Single substitutions in a nanobody designed against a RelE/ParE family toxin

The site on this bacterial type II toxin-antitoxin system RelE/ParE family toxin poses a problem of mixed chemistry. Its largely helical surface places nonpolar side chains among several lysines, an arginine and a glutamate, so a binder has to cover hydrophobic groups while accommodating charges that are costly to remove from water. All structures and outcomes described here are computed, and none is measured by experiment.

Target sequence: MKIIYKDTFVERFEKQLKYIAKNNPKSARKLKSELLQRIKSIPENPYLFRKSIYFENDSIRDLVHKGYTIVFRIHENQIELFGFIRFQEKPTD

Starting nanobody (VHH, 115 residues): QVQLQESGGGLVQPGGSLRLSCAASGSISSFLSVGWYRQPPGKQREWVATISAEDVTEYADSVKGRFAISRDNAKNTVYLQMNDLKPEDTAVYYCNAEKLLSESWGQGTQVTVSS

Structure prediction before any mutation:
């Protein structure tokens, strides 16, 4: 099962990493490593993740980690990451 | 693909100085970080210094106070100023640029510190 990283996810995650790194580069690297590791585990059992609280679609799921939510869609052979949210911000632009 | 090209290496006496440059084929402000690594003879590659997109710098303990990393966004270039060089600083120095899902490496530049 292939993981697709949409620009809306990548740009928001990079922005947050740059923000954290202003004062704590080590924490930014840790968050990056932990989230990417959890993302890589999604294909093993993607339906174990909760149904997204942001969308009315059972194929859209949330990965929650340390106050961050990654929103992804399950589509046949693909896991599409398209949302990145901190503290209940809107999931995509 | 962003390409990185190091320059400024060479032979220098202990206590001397060198400035390494890493020129990028694209904007360096788009990276999460740019850094320098080195591989001493017969050893694994080790981290030396990093500069973030927000100009936050970090250094390995072995080079703190002697090396300074900086960047010039207009020239898409990152520098490593190396002062008070020691024989232990002898290595091939590599530039690395990091994005969320990818990274780029240069080919390396040799620094040799010997009497």
């Amino acid at each position: 099962m292939k993981i697709i990283y949409k620009d809306t996810f990548v740009e928001r995650f990079e922005k947050q990493l740059k923000y954290i790194a202003k004062n704590n580069p080590k924490s930014a690297r840790k968050l990056k490593s932990e989230l990417l590791q959890r993302i890589k585990s999604i294909p093993e059992n993607p339906y174990l993740f909760r149904k997204s609280i942001y969308f009315e679609n059972d194929s859209i799921r949330d990965l929650v980690h340390k106050g961050y939510t990654i929103v992804f869609r399950i589509h046949e052979n693909q896991i599409e990451l398209f949302g990145f949210i901190r503290f209940q911000e809107k999931p995509t632009d | 693909q962003v390409q990185l090209q190091e320059s400024g290496g060479g032979l220098v006496q202990p206590g001397g100085s060198l400035r390494l440059s890493c020129a990028a084929s694209g904007s360096i402000s788009s990276f999460l970080s740019v850094g320098w690594y080195r591989q001493p003879p017969g050893k694994q590659r080790e981290w030396v210094a990093t500069i973030s997109a927000e100009d936050v710098t970090e250094y390995a303990d072995s080079v703190k106070g002697r090396f300074a990393i900086s960047r010039d966004n207009a020239k898409n270039t990152v520098y490593l100023q190396m002062n008070d060089l020691k024989p232990e600083d002898t290595a091939v120095y590599y530039c690395n640029a990091e994005k969320l899902l990818s990274e780029s490496w240069g080919q390396g530049t040799q620094v040799t510190v010997s009497s």

Numbering is sequential along each chain and follows no antibody scheme. Every substitution is in the binder, and each mutant is compared with the parent sequence, meaning the best design up to that point.

Mutant 1. K99D reverses the charge of a CDR3 lysine that only grazes target Glu14 and Lys32. With this substitution, predicted binding to the target falls sharply. Asp99 forms a backbone hydrogen bond with target Lys32 but brings its negative charge close to Glu14, and repulsion between the carboxylates probably outweighs the new bond.

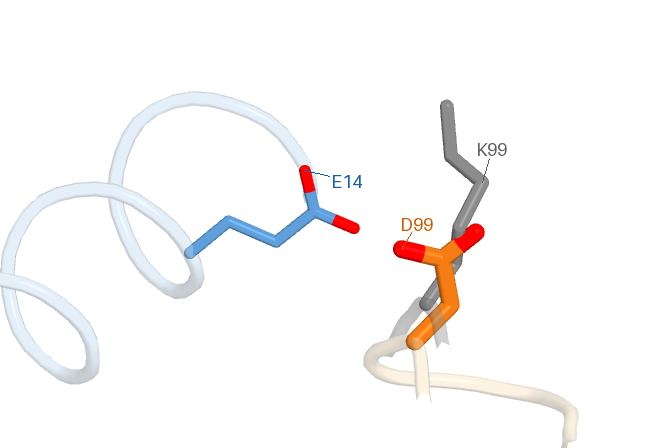
K99D beside target Glu14, with the old side chain in gray, the new one in orange and the target residue in blue. Dashes in these pictures mark polar contacts in a single prediction; only those that persist from model to model count as bonds in the text.

Mutant 2. L100V shortens a CDR3 leucine that nestles against target Val10, Phe13, Glu14, Lys32 and Leu36 and makes a backbone hydrogen bond with Glu14. The substitution weakens predicted binding. Val100 retains only the packing against target Phe13 and Glu14. Valine is still hydrophobic, but with one carbon fewer it appears unable to span the patch.

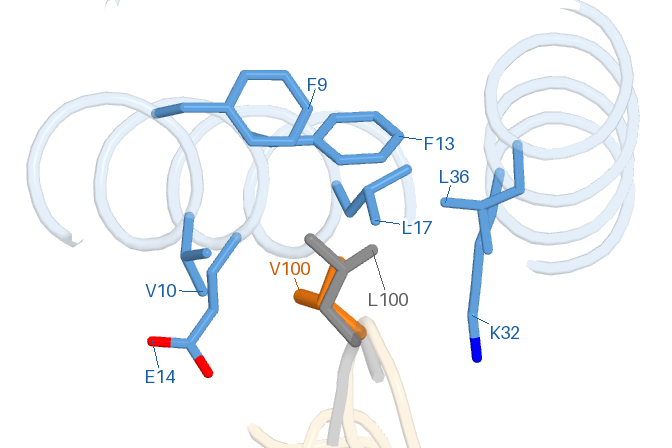
L100V among target Phe9, Val10, Phe13, Glu14, Leu17, Lys32 and Leu36.

Mutant 3. E54G removes a CDR2 side chain that rests against target Lys22. Tighter binding is computed for this mutant, which becomes the parent sequence. Gly54 hardly contacts Lys22, while binder Ser30 gains a backbone hydrogen bond with target Lys18. Binder Val56 loses its packing against target Lys22, and binder Glu98 its salt bridge to target Lys32. Glycine allows backbone conformations that other residues disfavor, which may let the loops settle more comfortably despite these losses.

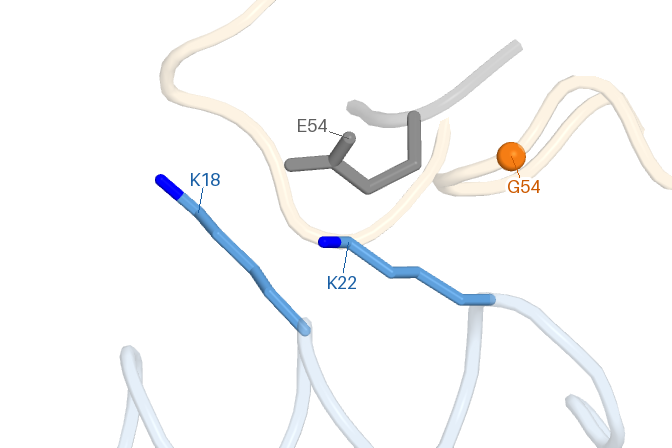
E54G beside target Lys18 and Lys22.

Mutant 4. E58D shortens a CDR2 glutamate that lies against target Pro25 and forms a salt bridge with Arg29. When this change is made, modelled binding drops steeply. Asp58 has no persistent contact with the target. Since the charge is unchanged, the likely cause is reach: the extra methylene of glutamate seems necessary to carry the carboxylate to the arginine.

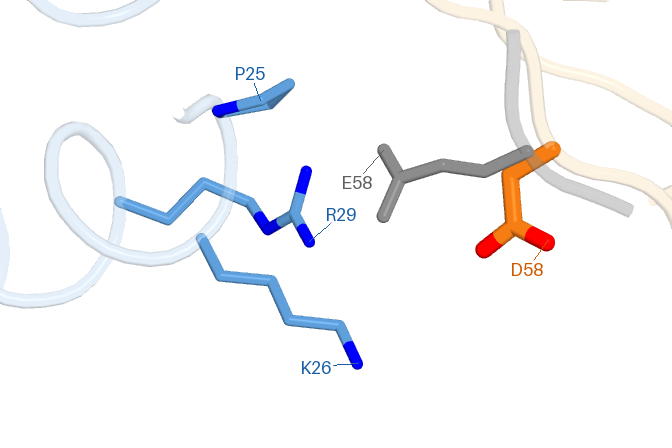
E58D with target Pro25, Lys26 and Arg29.

Mutant 5. G54R places a long, basic side chain at the CDR2 glycine that lightly brushes target Lys22. It greatly weakens predicted binding. The complex cannot be modelled reliably, so no new contacts can be assigned. Repulsion from nearby target lysines, crowding and lost backbone freedom are all possible causes.

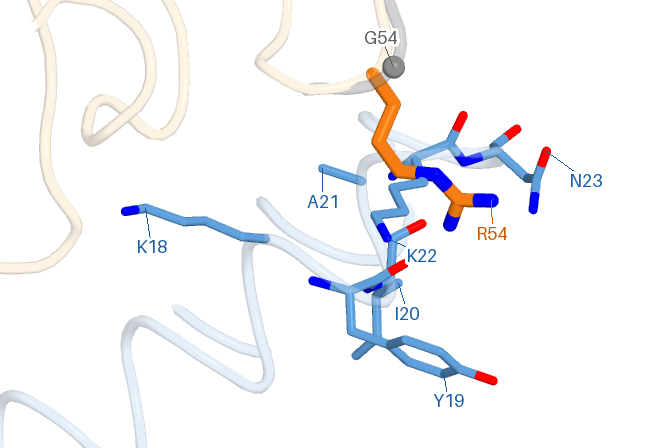
G54R, laid onto the pose of the parent sequence, with target Lys18 through Asn23.

Mutant 6. L100M puts an unbranched side chain in place of the CDR3 leucine that contacts target Val10, Phe13, Glu14, Lys32 and Leu36. The computed result is much weaker binding. Met100 still meets target Val10, Phe13 and Glu14 and keeps the backbone hydrogen bond, but leaves Lys32 and Leu36. Binder Leu32 also parts from target Glu14, and the return of the salt bridge from binder Glu98 to target Lys32 does not compensate. Shape appears to matter here as well as hydrophobicity.

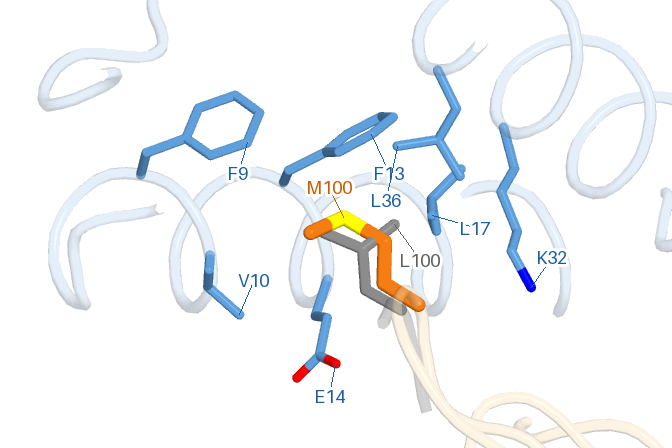
L100M with target Phe9, Val10, Phe13, Glu14, Leu17, Lys32 and Leu36.

Mutant 7. L100N exchanges the same leucine, seated on the patch around target Phe13, for a polar amide of similar size. In this mutant, predicted binding goes down by a wide margin. Asn100 keeps only the packing against target Val10 and the backbone hydrogen bond with Glu14. Binder Leu101 shifts from target Tyr5 to Val10 and Phe13, and CDR1 loses contacts with target Glu14 and Lys18, although the salt bridge of binder Glu98 returns. An amide is probably a poor partner for this largely nonpolar surface.

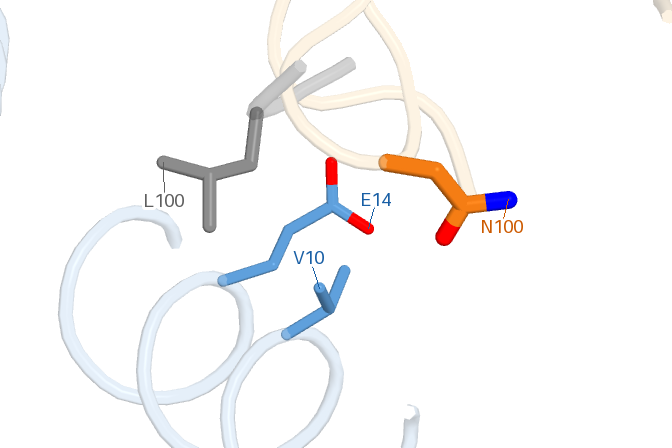
L100N with target Val10 and Glu14, the parent binder being laid onto the new pose.

Mutant 8. L101Y introduces an aromatic ring at the CDR3 leucine that leans on target Tyr5. The substitution is predicted to weaken binding severely. No dependable binding geometry emerges, so the idea that tyrosine is too bulky or rigid for this position remains a conjecture.

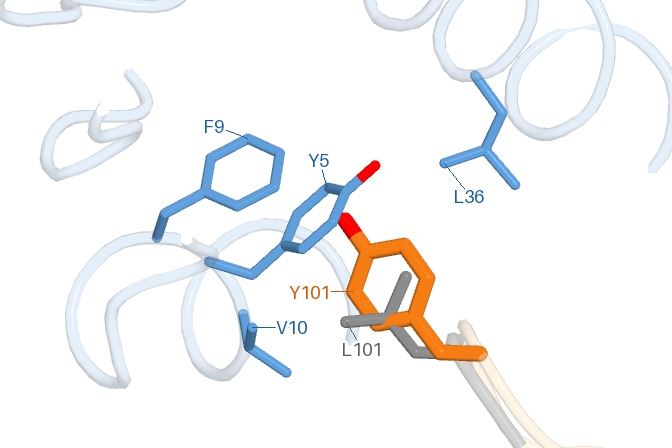
L101Y with target Tyr5, Phe9, Val10 and Leu36.

Mutant 9. L101M replaces that leucine, again in contact with target Tyr5, with a flexible thioether. Computation gives far weaker binding. Met101 keeps target Tyr5 and adds Val10, and binder Val56 reaches target Asn23. However, binder Ser30 loses its hydrogen bond with target Lys18, and binder Glu58 its packing against target Pro25. The added local contact may come at the price of a poorer fit across the other loops.

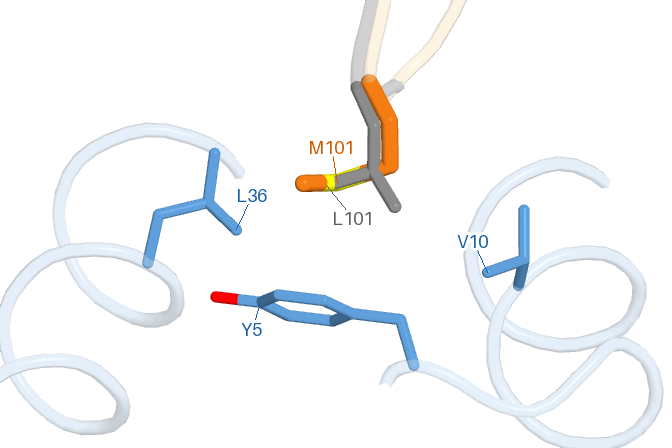
L101M with target Tyr5, Val10 and Leu36.

Mutant 10. K99R conserves the charge of the CDR3 lysine that makes only marginal contact with target Glu14 and Lys32. With this substitution, predicted binding goes up, and K99R joins E54G in the parent sequence. Arg99 forms a salt bridge with target Glu14, and binder Val56 regains its packing against target Lys22. The longer side chain and broad guanidinium group probably engage a carboxylate that lysine scarcely reaches. Pairing with Glu14 would also explain the penalty for aspartate here.

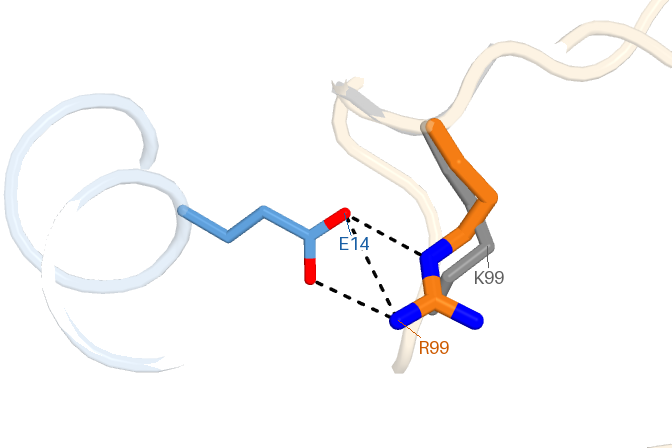
K99R beside target Glu14.

Mutant 11. L100P installs proline at the CDR3 leucine that covers the patch from target Val10 to Leu36 and hydrogen bonds through the backbone with Glu14. It strongly weakens modelled binding. Pro100 touches target Phe13, Glu14 and Leu17 but gives up Val10, Lys32, Leu36 and the hydrogen bond. Binder Ser52 gains hydrogen bonds to the backbone of target Ala21 and Lys22, while binder Ser30, Leu32 and Val56 lose contacts. Proline is compact, lacks an amide hydrogen and constrains the loop, all of which may contribute.

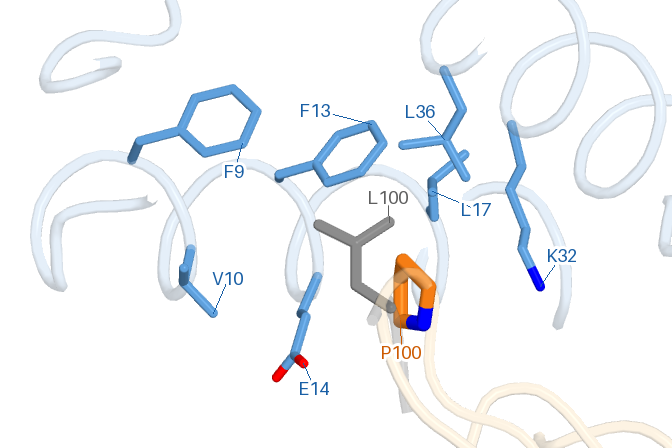
L100P among target Phe9, Val10, Phe13, Glu14, Leu17, Lys32 and Leu36.

Mutant 12. S102T adds a methyl group to a CDR3 serine that has no lasting contact with the target. Computed binding is essentially unaltered, and the substitution is not carried forward. Thr102 likewise stays clear of the target, which probably explains why it matters so little.

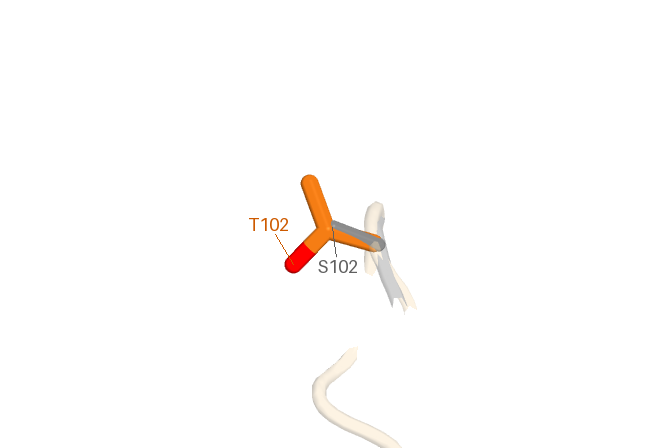
S102T, with no target residue near enough to be drawn.

Mutant 13. S52D puts a negative charge on a CDR2 serine that skims target Ala21 and Pro25. When aspartate is introduced, expected binding falls a long way. Asp52 only brushes target Pro25 and Arg29 and forms no salt bridge. Binder Val56 loses its packing against target Lys22, as does binder Glu58 against target Pro25. The carboxylate seems to disturb its neighbors without finding a partner, even on this basic surface.

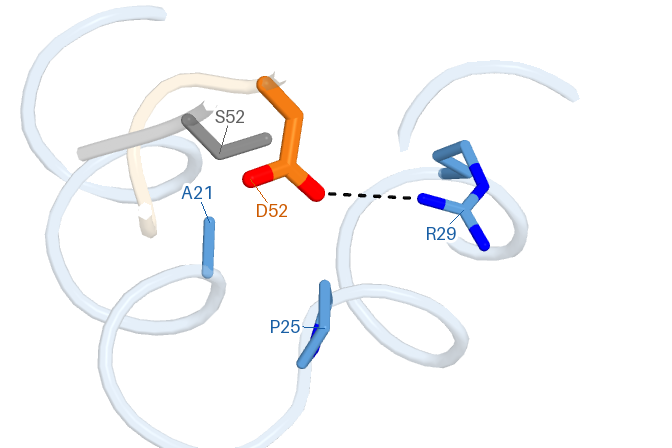
S52D with target Ala21, Pro25 and Arg29.

Mutant 14. L101H substitutes a polar ring for the CDR3 leucine lying against target Tyr5. It greatly weakens predicted binding. His101 still contacts Tyr5, and binder Leu32 gains packing against target Lys32, so the contacts do not explain the loss. Taken with the tyrosine and methionine mutants, the result suggests a preference for the branched, aliphatic shape of leucine.

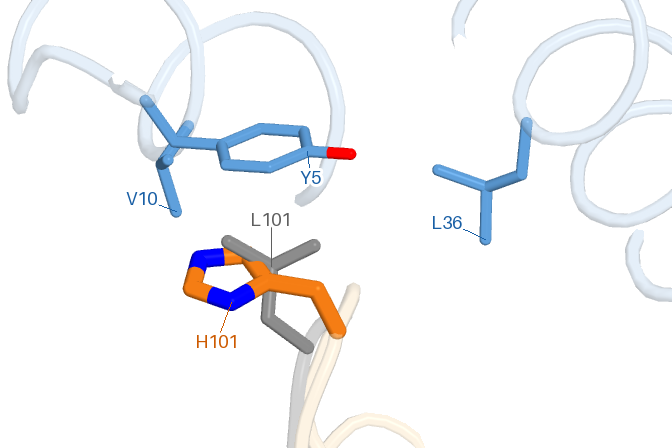
L101H with target Tyr5, Val10 and Leu36.

Mutant 15. L100Y brings a phenol ring to the CDR3 position where leucine meets target Val10, Phe13, Glu14, Lys32 and Leu36. Much weaker binding is computed, and the binder cannot be placed on the target with confidence. The ring may be too large for the space, in keeping with the close shape requirement suggested by the other substitutions here.

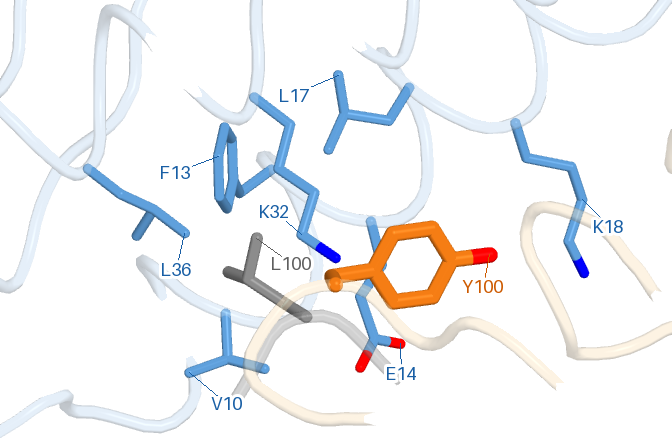
L100Y with target Val10, Phe13, Glu14, Leu17, Lys18, Lys32 and Leu36.

Mutant 16. L32F enlarges a CDR1 leucine that sits against target Glu14, Leu17 and Lys18. With phenylalanine in place, predicted binding declines sharply. Phe32 keeps target Leu17 and Lys18, leaves Glu14 and reaches Ala21 and Lys32, while binder Ser52 gains contacts with target Ala21 and Pro25. In exchange, binder Ser30, Val56 and Leu100 lose their contacts with target Lys18, Lys22 and Lys32, respectively. The ring probably shifts the binder into a less favorable seating.

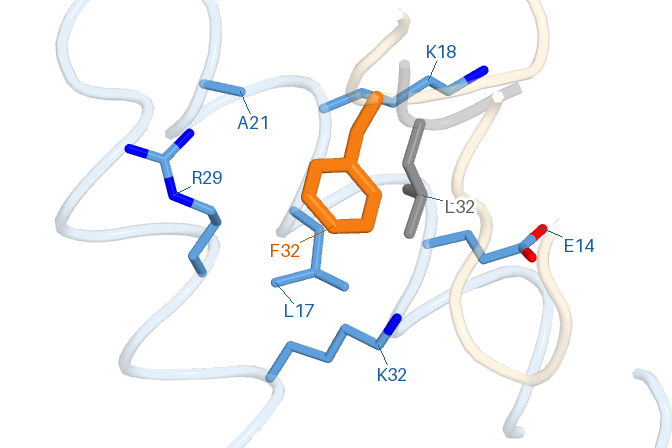
L32F with target Glu14, Leu17, Lys18, Ala21, Arg29 and Lys32.

Mutant 17. S29T adds a methyl group to a CDR1 serine that makes a backbone hydrogen bond with target Lys18. It has no appreciable effect on predicted binding, and the parent sequence is retained. Thr29 makes the same bond, which presumably depends little on the side chain at this position.

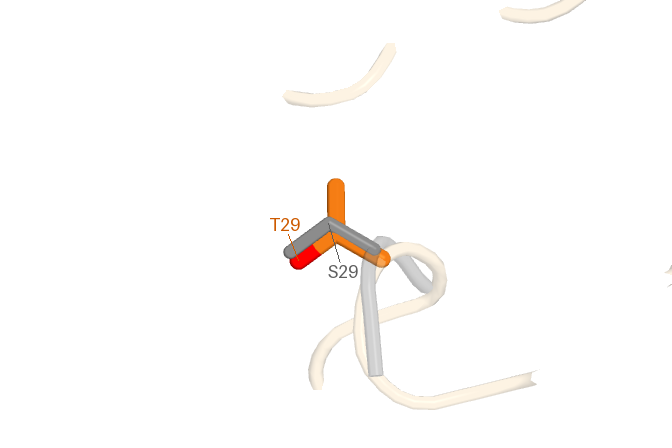
S29T, with no target residue within drawing range.

The best design overall is E54G+K99R. Its predicted binding is far better than that of the starting nanobody, and its interface is modelled with confidence.

Final sequence: QVQLQESGGGLVQPGGSLRLSCAASGSISSFLSVGWYRQPPGKQREWVATISAGDVTEYADSVKGRFAISRDNAKNTVYLQMNDLKPEDTAVYYCNAERLLSESWGQGTQVTVSS

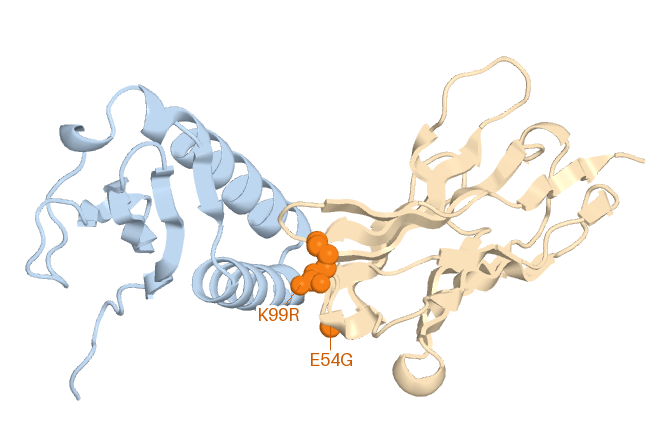
The whole final complex, with the target in pale blue, the binder in pale orange and the E54G+K99R substitutions as orange spheres.

The predictions favor a binder with closely fitted leucines at the center of its interface. Binder Leu100 covers target Val10, Phe13, Glu14, Lys32 and Leu36, binder Leu101 meets target Tyr5, and binder Leu32 lies along target Glu14, Leu17 and Lys18. Every replacement tried at these positions lowers predicted binding, even when it adds contacts.

Around this center, the predictions favor charged side chains long enough to reach a specific partner: binder Arg99 for target Glu14, and binder Glu58 for target Arg29. They also favor glycine over glutamate or arginine at binder position 54. In the modelled complex, binder Ser29 and Ser30 add backbone hydrogen bonds with target Lys18, binder Ala53 rests against that same lysine, and binder Val56 covers target Lys22 and Pro25. Threonine is tolerated at binder positions 29 and 102 but brings no predicted gain. The changes disfavored in the binder are aspartate at 52, 58 or 99, arginine at 54, aromatic rings in place of the central leucines, methionine at 100 or 101, and a shorter, polar or proline residue at 100.